Engineer: The target is the reverse transcriptase RNase H-like domain-containing protein from Austropuccinia psidii MF-1: MPDFKLPFKLYIDSTGDGVGAALHQVQIINDKPVEGPICFISRQIKPTEARYGASQMECLCLVWDLEELNYLLEGCAFEVITDCTTVESLLNMKTPNRHILRWQIAIQEYRGNMSIVHKNGNIHKKCRWNEHIDITK

The starting nanobody, numbered sequentially along its chain, is: QVQLQESGGGLVQAGGSLRLSCAASGSTFSIRDMGWYRQAPGKLRELVAAIDSNGYTKYADSVKGRFTISRDNAKNTVYLQMNSLKAEDTAVYYCNALRRENGVPDFYWGQGTQVTVSS

Structure prediction before any mutation:
Amino acid sequence: MPDFKLPFKLYIDSTGDGVGAALHQVQIINDKPVEGPICFISRQIKPTEARYGASQMECLCLVWDLEELNYLLEGCAFEVITDCTTVESLLNMKTPNRHILRWQIAIQEYRGNMSIVHKNGNIHKKCRWNEHIDITK
Amino acid sequence: QVQLQESGGGLVQAGGSLRLSCAASGSTFSIRDMGWYRQAPGKLRELVAAIDSNGYTKYADSVKGRFTISRDNAKNTVYLQMNSLKAEDTAVYYCNALRRENGVPDFYWGQGTQVTVSS
């Protein structure tokens, strides 16, 4: 059972064929922090989504995961753990196209309670630094 | 409410196979995602496999190619076919389900079934 007084961890993951997240929480058991799973969600991408690059797919993933888990996460602090270093840049882009703008709007209610944390270590393969982003299609 | 009941665990020799079942009962209409987790002594509970209502699957890297998740929506039952079992697969296996009703997600856990792989 989740403890809504404690923060959640949302591990987001996207691939060329699907998006999803693992929702975890660190709870104090016998005075020790213990991380455990709460649930897992996923879906196959739609045909119209197949054109997205890795950074765009991770943004789509985050937005979808938040929409699906809204009632669990609303009003709660949580970290989004991603292996994509550019997702935050897309969500903060000053001149977004229509698709990115829609995603930026969708996450606004979470900005006060959400932090985006990148995996330790090297830039992850899914969000390559030099990937060109094109969602005009 | 939803109740989850796992079955099919037991003792099996390395290289063998087992099939786990998890039957959901109660208010099962809106179950979207089902899956299997496992927990070995002293380790964190980890996702093994998940399947959504449309049949989309996801697997842990450690079980890809050996385990297959499948789902019978008419029976509200999820299965985990475990082949080529290794000692490392020894754990309690837990069923998990996510239900959505009126946009509100609920999640449920089974009590677990022990799988023991002997060498």
């Amino acid at each position: 059972m989740p403890d809504f007084k404690l923060p959640f961890k949302l591990y987001i993951d996207s691939t060329g064929d699907g998006v999803g997240a693992a929702l975890h929480q660190v709870q104090i058991i016998n005075d020790k922090p213990v991380e455990g799973p709460i649930c897992f969600i996923s879906r196959q991408i739609k045909p119209t989504e197949a054109r997205y690059g890795a950074s765009q797919m991770e943004c789509l993933c985050l937005v979808w995961d938040l929409e699906e888990l809204n009632y669990l996460l609303e009003g709660c602090a949580f970290e989004v753990i991603t292996d994509c270093t550019t997702v935050e840049s897309l969500l903060n882009m000053k001149t977004p196209n229509r698709h990115i703008l829609r995603w930026q709007i969708a996450i606004q209610e979470y900005r006060g309670n959400m932090s985006i944390v990148h995996k330790n270590g090297n830039i992850h393969k899914k969000c390559r630094w030099n990937e060109h982003i094109d969602i005009t299609k | 409410q939803v109740q989850l009941q796992e079955s099919g665990g037991g003792l099996v020799q390395a290289g063998g196979s087992l099939r786990l079942s998890c039957a959901a009962s109660g208010s099962t209409f809106s179950i979207r995602d089902m899956g299997w987790y496992r927990q070995a002594p002293g380790k964190l509970r980890e996702l093994v496999a998940a399947i959504d209502s449309n049949g989309y699957t996801k697997y842990a890297d450690s079980v890809k190619g050996r385990f297959t998740i499948s789902r019978d929506n008419a029976k509200n039952t999820v299965y985990l076919q475990m082949n080529s079992l290794k000692a490392e697969d020894t754990a309690v296996y837990y069923c998990n389900a996510l239900r959505r009703e009126n946009g509100v997600p609920d999640f449920y856990w089974g009590q677990g079934t022990q799988v023991t792989v002997s060498s």

Analyst: All structures and binding effects here are model predictions, so experiments might show something different.

Engineer: Is there any binding benefit from V104I with F107M, both in the binder's CDR3?

Analyst: None. The pair is a large predicted liability. In the parent sequence, Val104 rests on target Tyr71, and Phe107 on target Pro2, Ile38 and Leu72. The variant has no reliable pose, so its contacts are unknown and neither swap can be singled out.

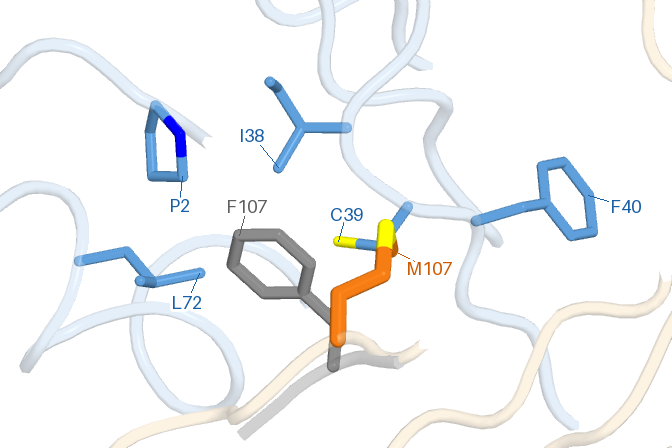
F107M laid onto the parent's pose near target Pro2, Ile38 and Leu72, with the old side chain gray, the new one orange and target residues blue. These views use one predicted model apiece and draw its polar contacts as dashes; the text counts only contacts that most of the models share.

Engineer: My colleague thinks Y56L in CDR2 with V104E in CDR3 binds more poorly than the parent sequence. Is that true?

Analyst: Yes, predicted binding is far poorer. Binder Tyr56 hydrogen-bonds to target Asp17 and lies against Ser42, Arg43 and Gln44. This design removes that ring and puts a charge where valine meets target Tyr71. Either could hurt, but the model cannot place the variant with confidence.

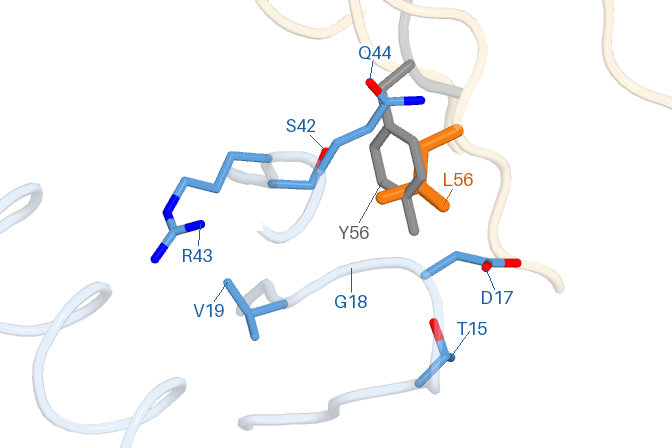
Y56L beside target Asp17, Ser42, Arg43 and Gln44.

Engineer: In the model, does D33N in CDR1 with L98Y in CDR3 tighten or loosen the complex?

Analyst: It tightens the modelled complex, and both swaps enter the parent sequence. The old residues only graze the target. Now Asn33 packs against target Ile41 and hydrogen-bonds to Ser42, while Tyr98 reaches target Cys39, Ile41, Glu68 and Leu69 and bonds to the Glu68 backbone. Binder Arg100 also gains a bond to the backbone of target Glu67. The larger ring plausibly fills empty space, though the credit cannot be divided.

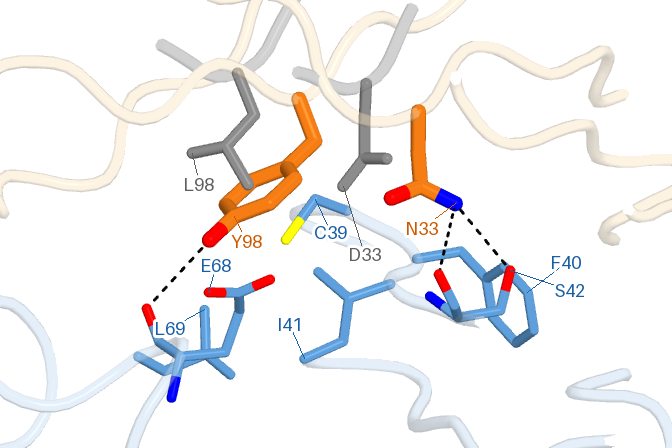
L98Y and D33N with target Cys39, Ile41, Ser42, Glu68 and Leu69.

Engineer: Does Y56F in CDR2 bring any benefit?

Analyst: No predicted benefit and no harm, so tyrosine stays. Both rings cover target Asp17, Gly18 and Ser42 through Gln44, which suggests that the hydroxyl adds little.

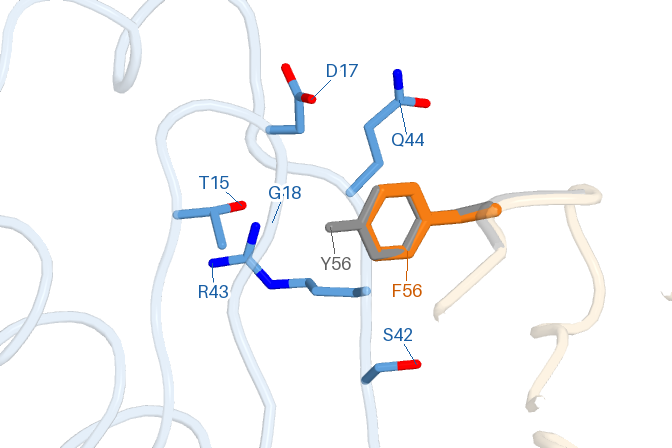
Y56F near target Asp17, Gly18 and Ser42 through Gln44.

Engineer: Is my colleague correct that K58Y, also in CDR2, weakens binding?

Analyst: No, predicted binding is comparable, and lysine is retained. Tyrosine gives up the salt bridge to target Asp13 but still lies against target Phe40 and Trp129. The charge pair seems dispensable, at least with a ring in its place.

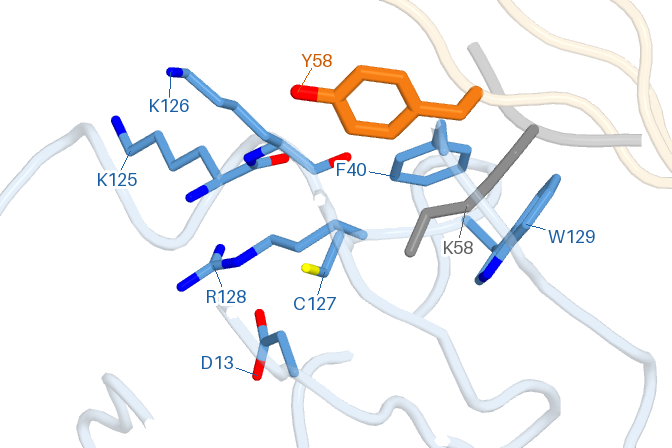
K58Y with target Asp13, Phe40 and Trp129.

Engineer: Does R100L in CDR3 tighten or loosen the complex?

Analyst: It loosens the modelled complex. Arg100 forms a salt bridge with target Glu68 and hydrogen-bonds to target Asn70 and the backbones of Glu67 and Glu68. Leucine's side chain can do none of this and hardly reaches Glu68, which probably explains the loss. Binder Tyr98 also stops packing against that glutamate.

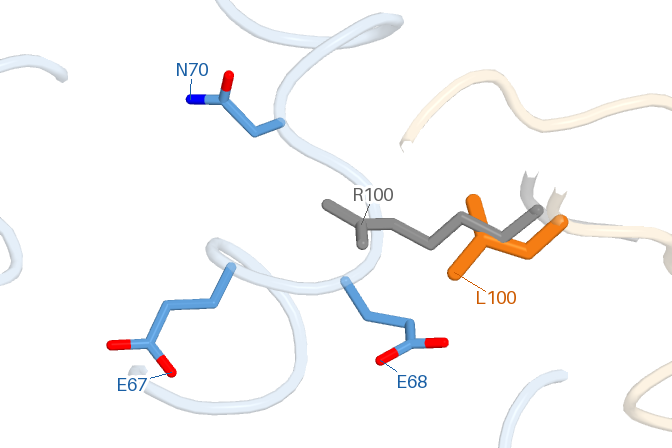
R100L beside target Glu67, Glu68 and Asn70.

Engineer: Any binding benefit from R32H in CDR1?

Analyst: None. It is a major predicted liability. Arg32 makes a salt bridge to target Glu68, whereas histidine, shorter and mostly uncharged, only brushes target Ser42. Binder Tyr98 gains a hydrogen bond to target Glu68 but loses packing against it and Leu69. The position appears to need reach and positive charge.

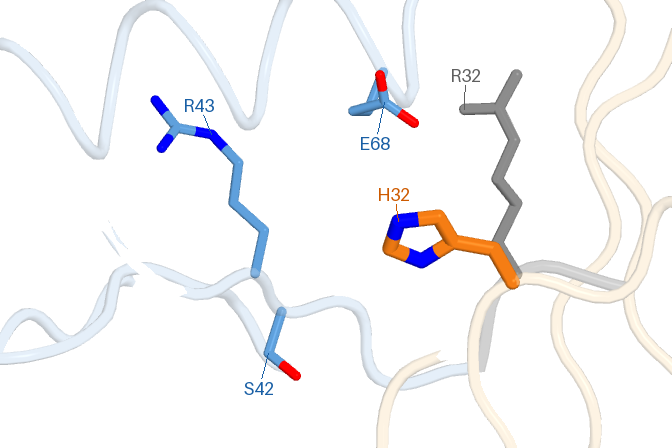
R32H with target Ser42, Arg43 and Glu68.

Engineer: My colleague expects P105I in CDR3 to bind more poorly. What is your opinion?

Analyst: It is predicted to bind more strongly, and it joins the parent sequence. Proline touches target Leu69, Tyr71 and Leu72, while isoleucine touches only Leu69. Binder Tyr98 gains a hydrogen bond to target Glu68, but that also appears in designs that do not improve. The contacts do not explain this gain.

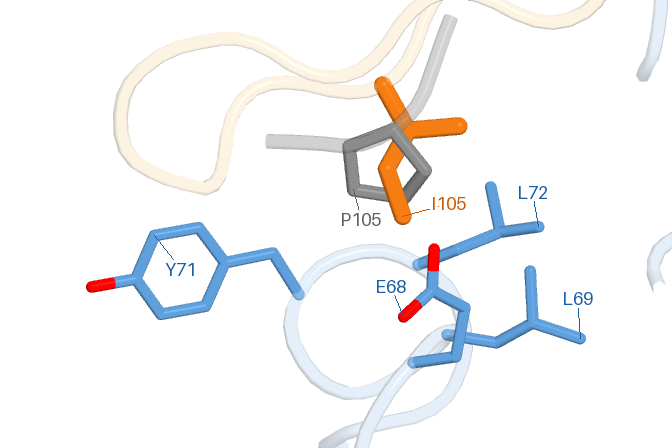
P105I near target Leu69, Tyr71 and Leu72.

Engineer: Do Y56F and K58L together in CDR2 make the complex tighter or looser?

Analyst: Much looser in the model, and the pose shifts. Phe56 loses the hydrogen bonds that tyrosine now makes to target Asp17 and the Gly18 backbone, and trades target Ser42 for Ile135. Leu58 keeps target Phe40 but has no salt bridge to Asp13. Elsewhere, binder Asn96 loses its bond to the backbone of target Ile38, and binder Tyr98 leaves target Cys39.

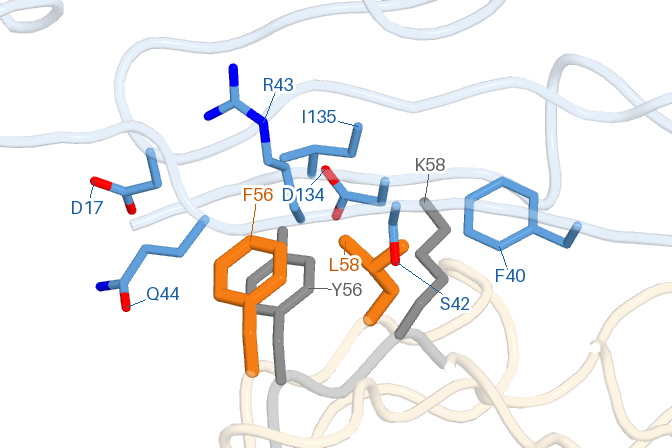
Y56F and K58L with target Asp17, Phe40, Ser42 and Ile135.

Engineer: Is there any benefit from Y56F alone in this parent sequence?

Analyst: Neither benefit nor harm is predicted, so it is not adopted. Both hydrogen bonds go, but the ring keeps its packing. That points to K58L, alone or in combination, as the trouble in the previous design. Since K58Y is tolerated earlier, the missing salt bridge is unlikely to be the whole reason.

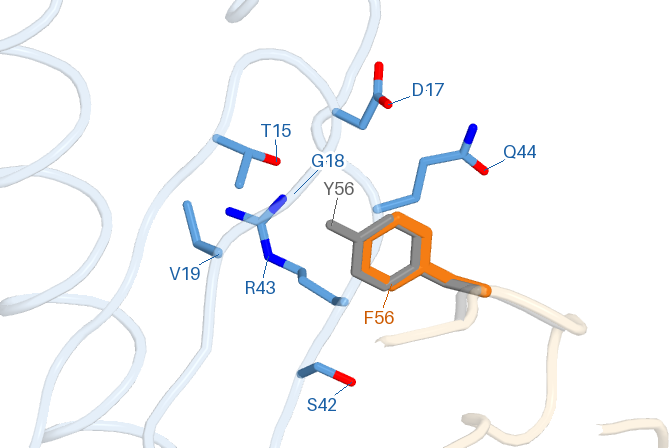
Y56F beside target Asp17, Gly18, Ser42 and Arg43.

Engineer: My colleague suspects that R32H in CDR1 with Y56K in CDR2 weakens binding. Do you agree?

Analyst: Yes, predicted binding is far weaker. The swaps remove the arginine that pairs with target Glu68 and the ring that covers target Asp17 and Ser42 through Gln44, and no dependable pose emerges. R32H is already very damaging alone, so this says little about lysine at position 56.

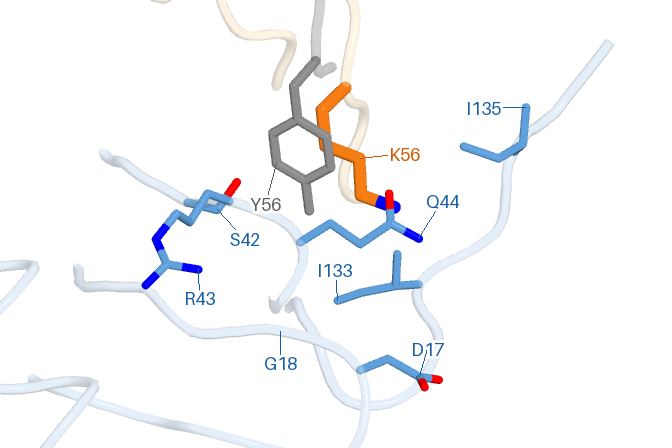
Y56K near target Asp17, Gly18 and Ser42 through Gln44.

Engineer: Does R32G in CDR1 tighten or loosen the complex?

Analyst: It greatly loosens the modelled complex. Glycine makes no lasting contact, so the salt bridge from this position to target Glu68 disappears. Binder Tyr37, Tyr56 and Asn96 also lose hydrogen bonds to the target backbone. Binder Arg100 picks up a salt bridge to Glu68, which it lacks in the current parent sequence, but apparently cannot stand in for Arg32.

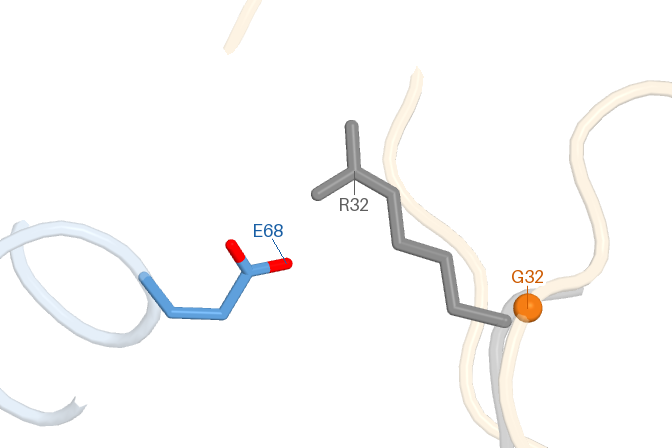
R32G with target Glu68.

Engineer: Does binding gain anything from F107R in CDR3?

Analyst: Nothing. It is a severe predicted liability. Phe107 sits among target Pro2, Ile38, Cys39 and Leu72, and the variant cannot be placed reliably. Burying a charge in that nonpolar patch is likely to be costly.

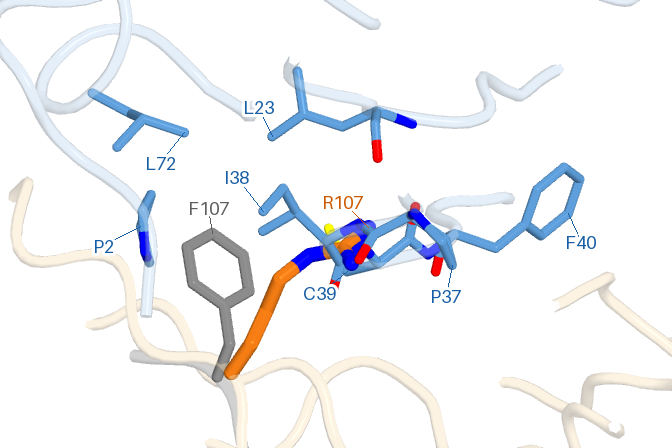
F107R laid onto the parent's pose near target Pro2, Ile38, Cys39 and Leu72.

Engineer: Is S30G in CDR1 a poorer binder, as my colleague believes?

Analyst: No, it is predicted to bind more strongly and becomes the parent sequence. Neither serine nor glycine holds a contact with the target, so the interface offers no explanation. Glycine might let the loop adopt a more favorable backbone shape, but that is conjecture.

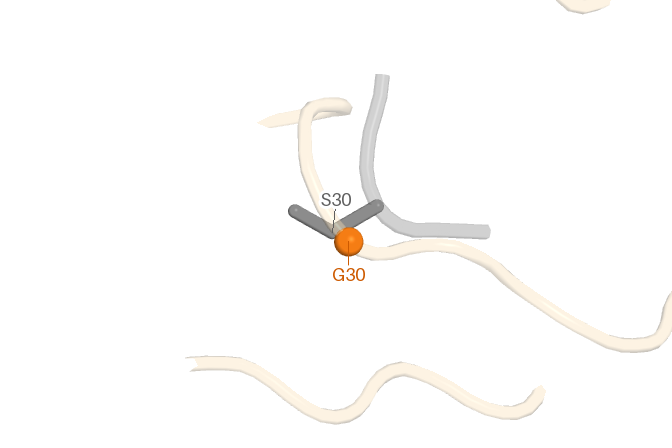
S30G, with no target residue close enough to be drawn.

Engineer: With Gly30 in place, does Y56F tighten or loosen the complex?

Analyst: Neither; modelled binding is about the same, and tyrosine remains. Phenylalanine again gives up the hydrogen bonds to target Asp17 and Gly18 while covering the same surface. The ring seems to be what counts.

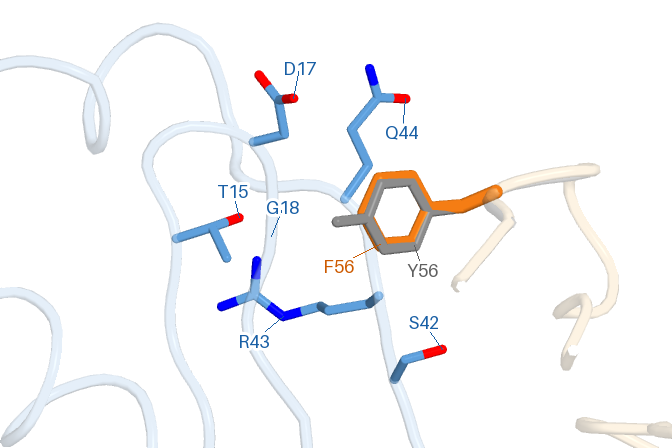
Y56F with target Asp17, Gly18, Arg43 and Gln44.

Engineer: Any benefit from Y98A in CDR3?

Analyst: None. The predicted loss is large. Tyr98 lies against target Cys39, Ile41, Glu68 and Leu69 and bonds to both the backbone and side chain of Glu68. Alanine merely grazes target Phe40. Binder Asn33 and Val104 gain contacts while Tyr56 and Phe107 lose some. This single swap supports the idea that the tyrosine fills an important space.

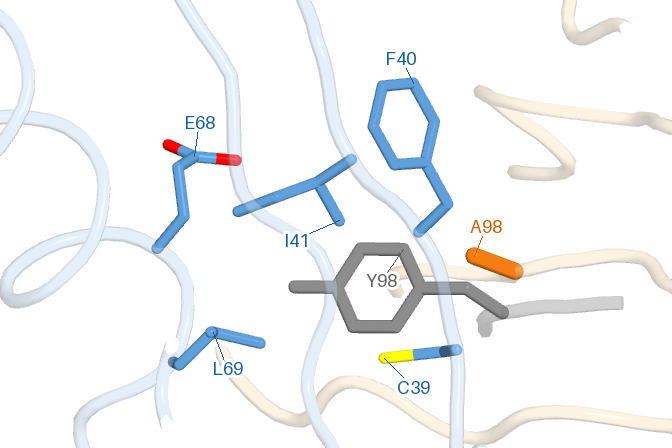
Y98A among target Cys39, Phe40, Ile41, Glu68 and Leu69.

Engineer: My colleague thinks I105Y in CDR3 binds less well than the parent sequence. Does it?

Analyst: No, predicted binding is comparable, and isoleucine stays. Where isoleucine touches only target Leu69, tyrosine adds Glu68, Tyr71 and Leu72, with hydrogen bonds to Asn70 and the Glu68 backbone. However, binder Tyr98 and Arg100 each lose a bond to the target backbone, and Tyr98 leaves target Leu69. The gains and losses may cancel.

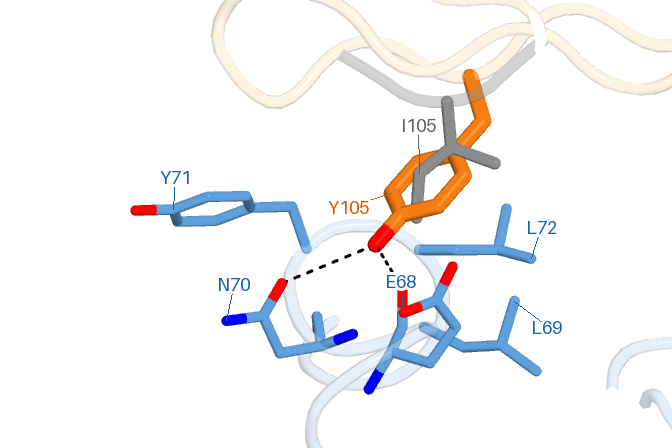
I105Y beside target Glu68 through Leu72.

Engineer: In the model, does N96D in CDR3 tighten or loosen the complex?

Analyst: It sharply loosens the modelled complex. Asn96 hydrogen-bonds to the backbone of target Ile38, whereas aspartate only skims target Phe40. Aspartate is similar in size but charged and lacks the amide donor, a likely reason for the loss. Binder Tyr37 and Tyr56 also lose bonds to target Phe40 and Asp17, respectively, and binder Tyr98 leaves target Cys39.

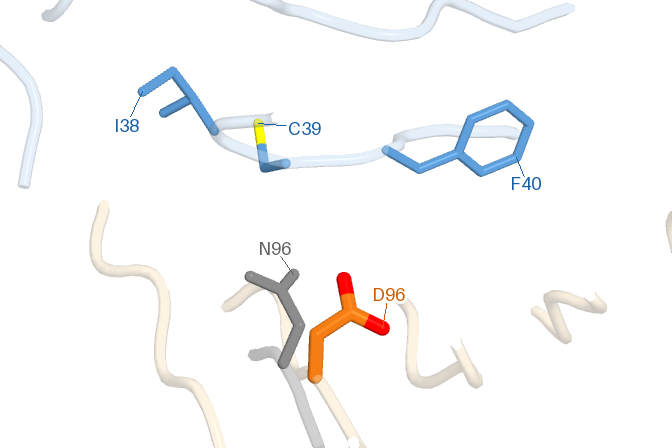
N96D with target Ile38, Cys39 and Phe40.

Engineer: Which design is best overall?

Analyst: The one carrying S30G, D33N, L98Y and P105I. It has a confidently modelled interface and is predicted to bind far better than the start: QVQLQESGGGLVQAGGSLRLSCAASGSTFGIRNMGWYRQAPGKLRELVAAIDSNGYTKYADSVKGRFTISRDNAKNTVYLQMNSLKAEDTAVYYCNAYRRENGVIDFYWGQGTQVTVSS

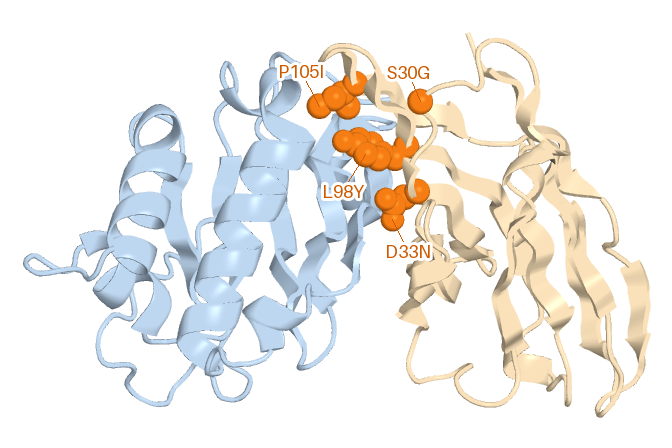
The whole final complex, with the target pale blue, the binder pale orange and side chains that differ from the start as orange spheres.

Engineer: What does this target want from a binder?

Analyst: The predictions favor covering the target strand from Pro37 to Gln44 and the helix from Glu67 to Leu72. On the binder, that means arginines at 32 and 100 facing target Glu68, a tyrosine at 98 spanning strand and helix, and phenylalanine at 107 in the nonpolar patch. Neutral amides at 33 and 96 bond to the strand, while framework Tyr37, Arg45, Leu47 and Trp109 pack around target Pro37 and Phe40.

Binder position 56 accepts tyrosine or phenylalanine, 58 accepts lysine or tyrosine, and 105 does well with isoleucine or tyrosine. Glycine is favored at 30 despite making no steady contact. The predictions argue against shortening either arginine, shrinking Tyr98, placing arginine at 107 or aspartate at 96, and pairing Leu58 with Phe56.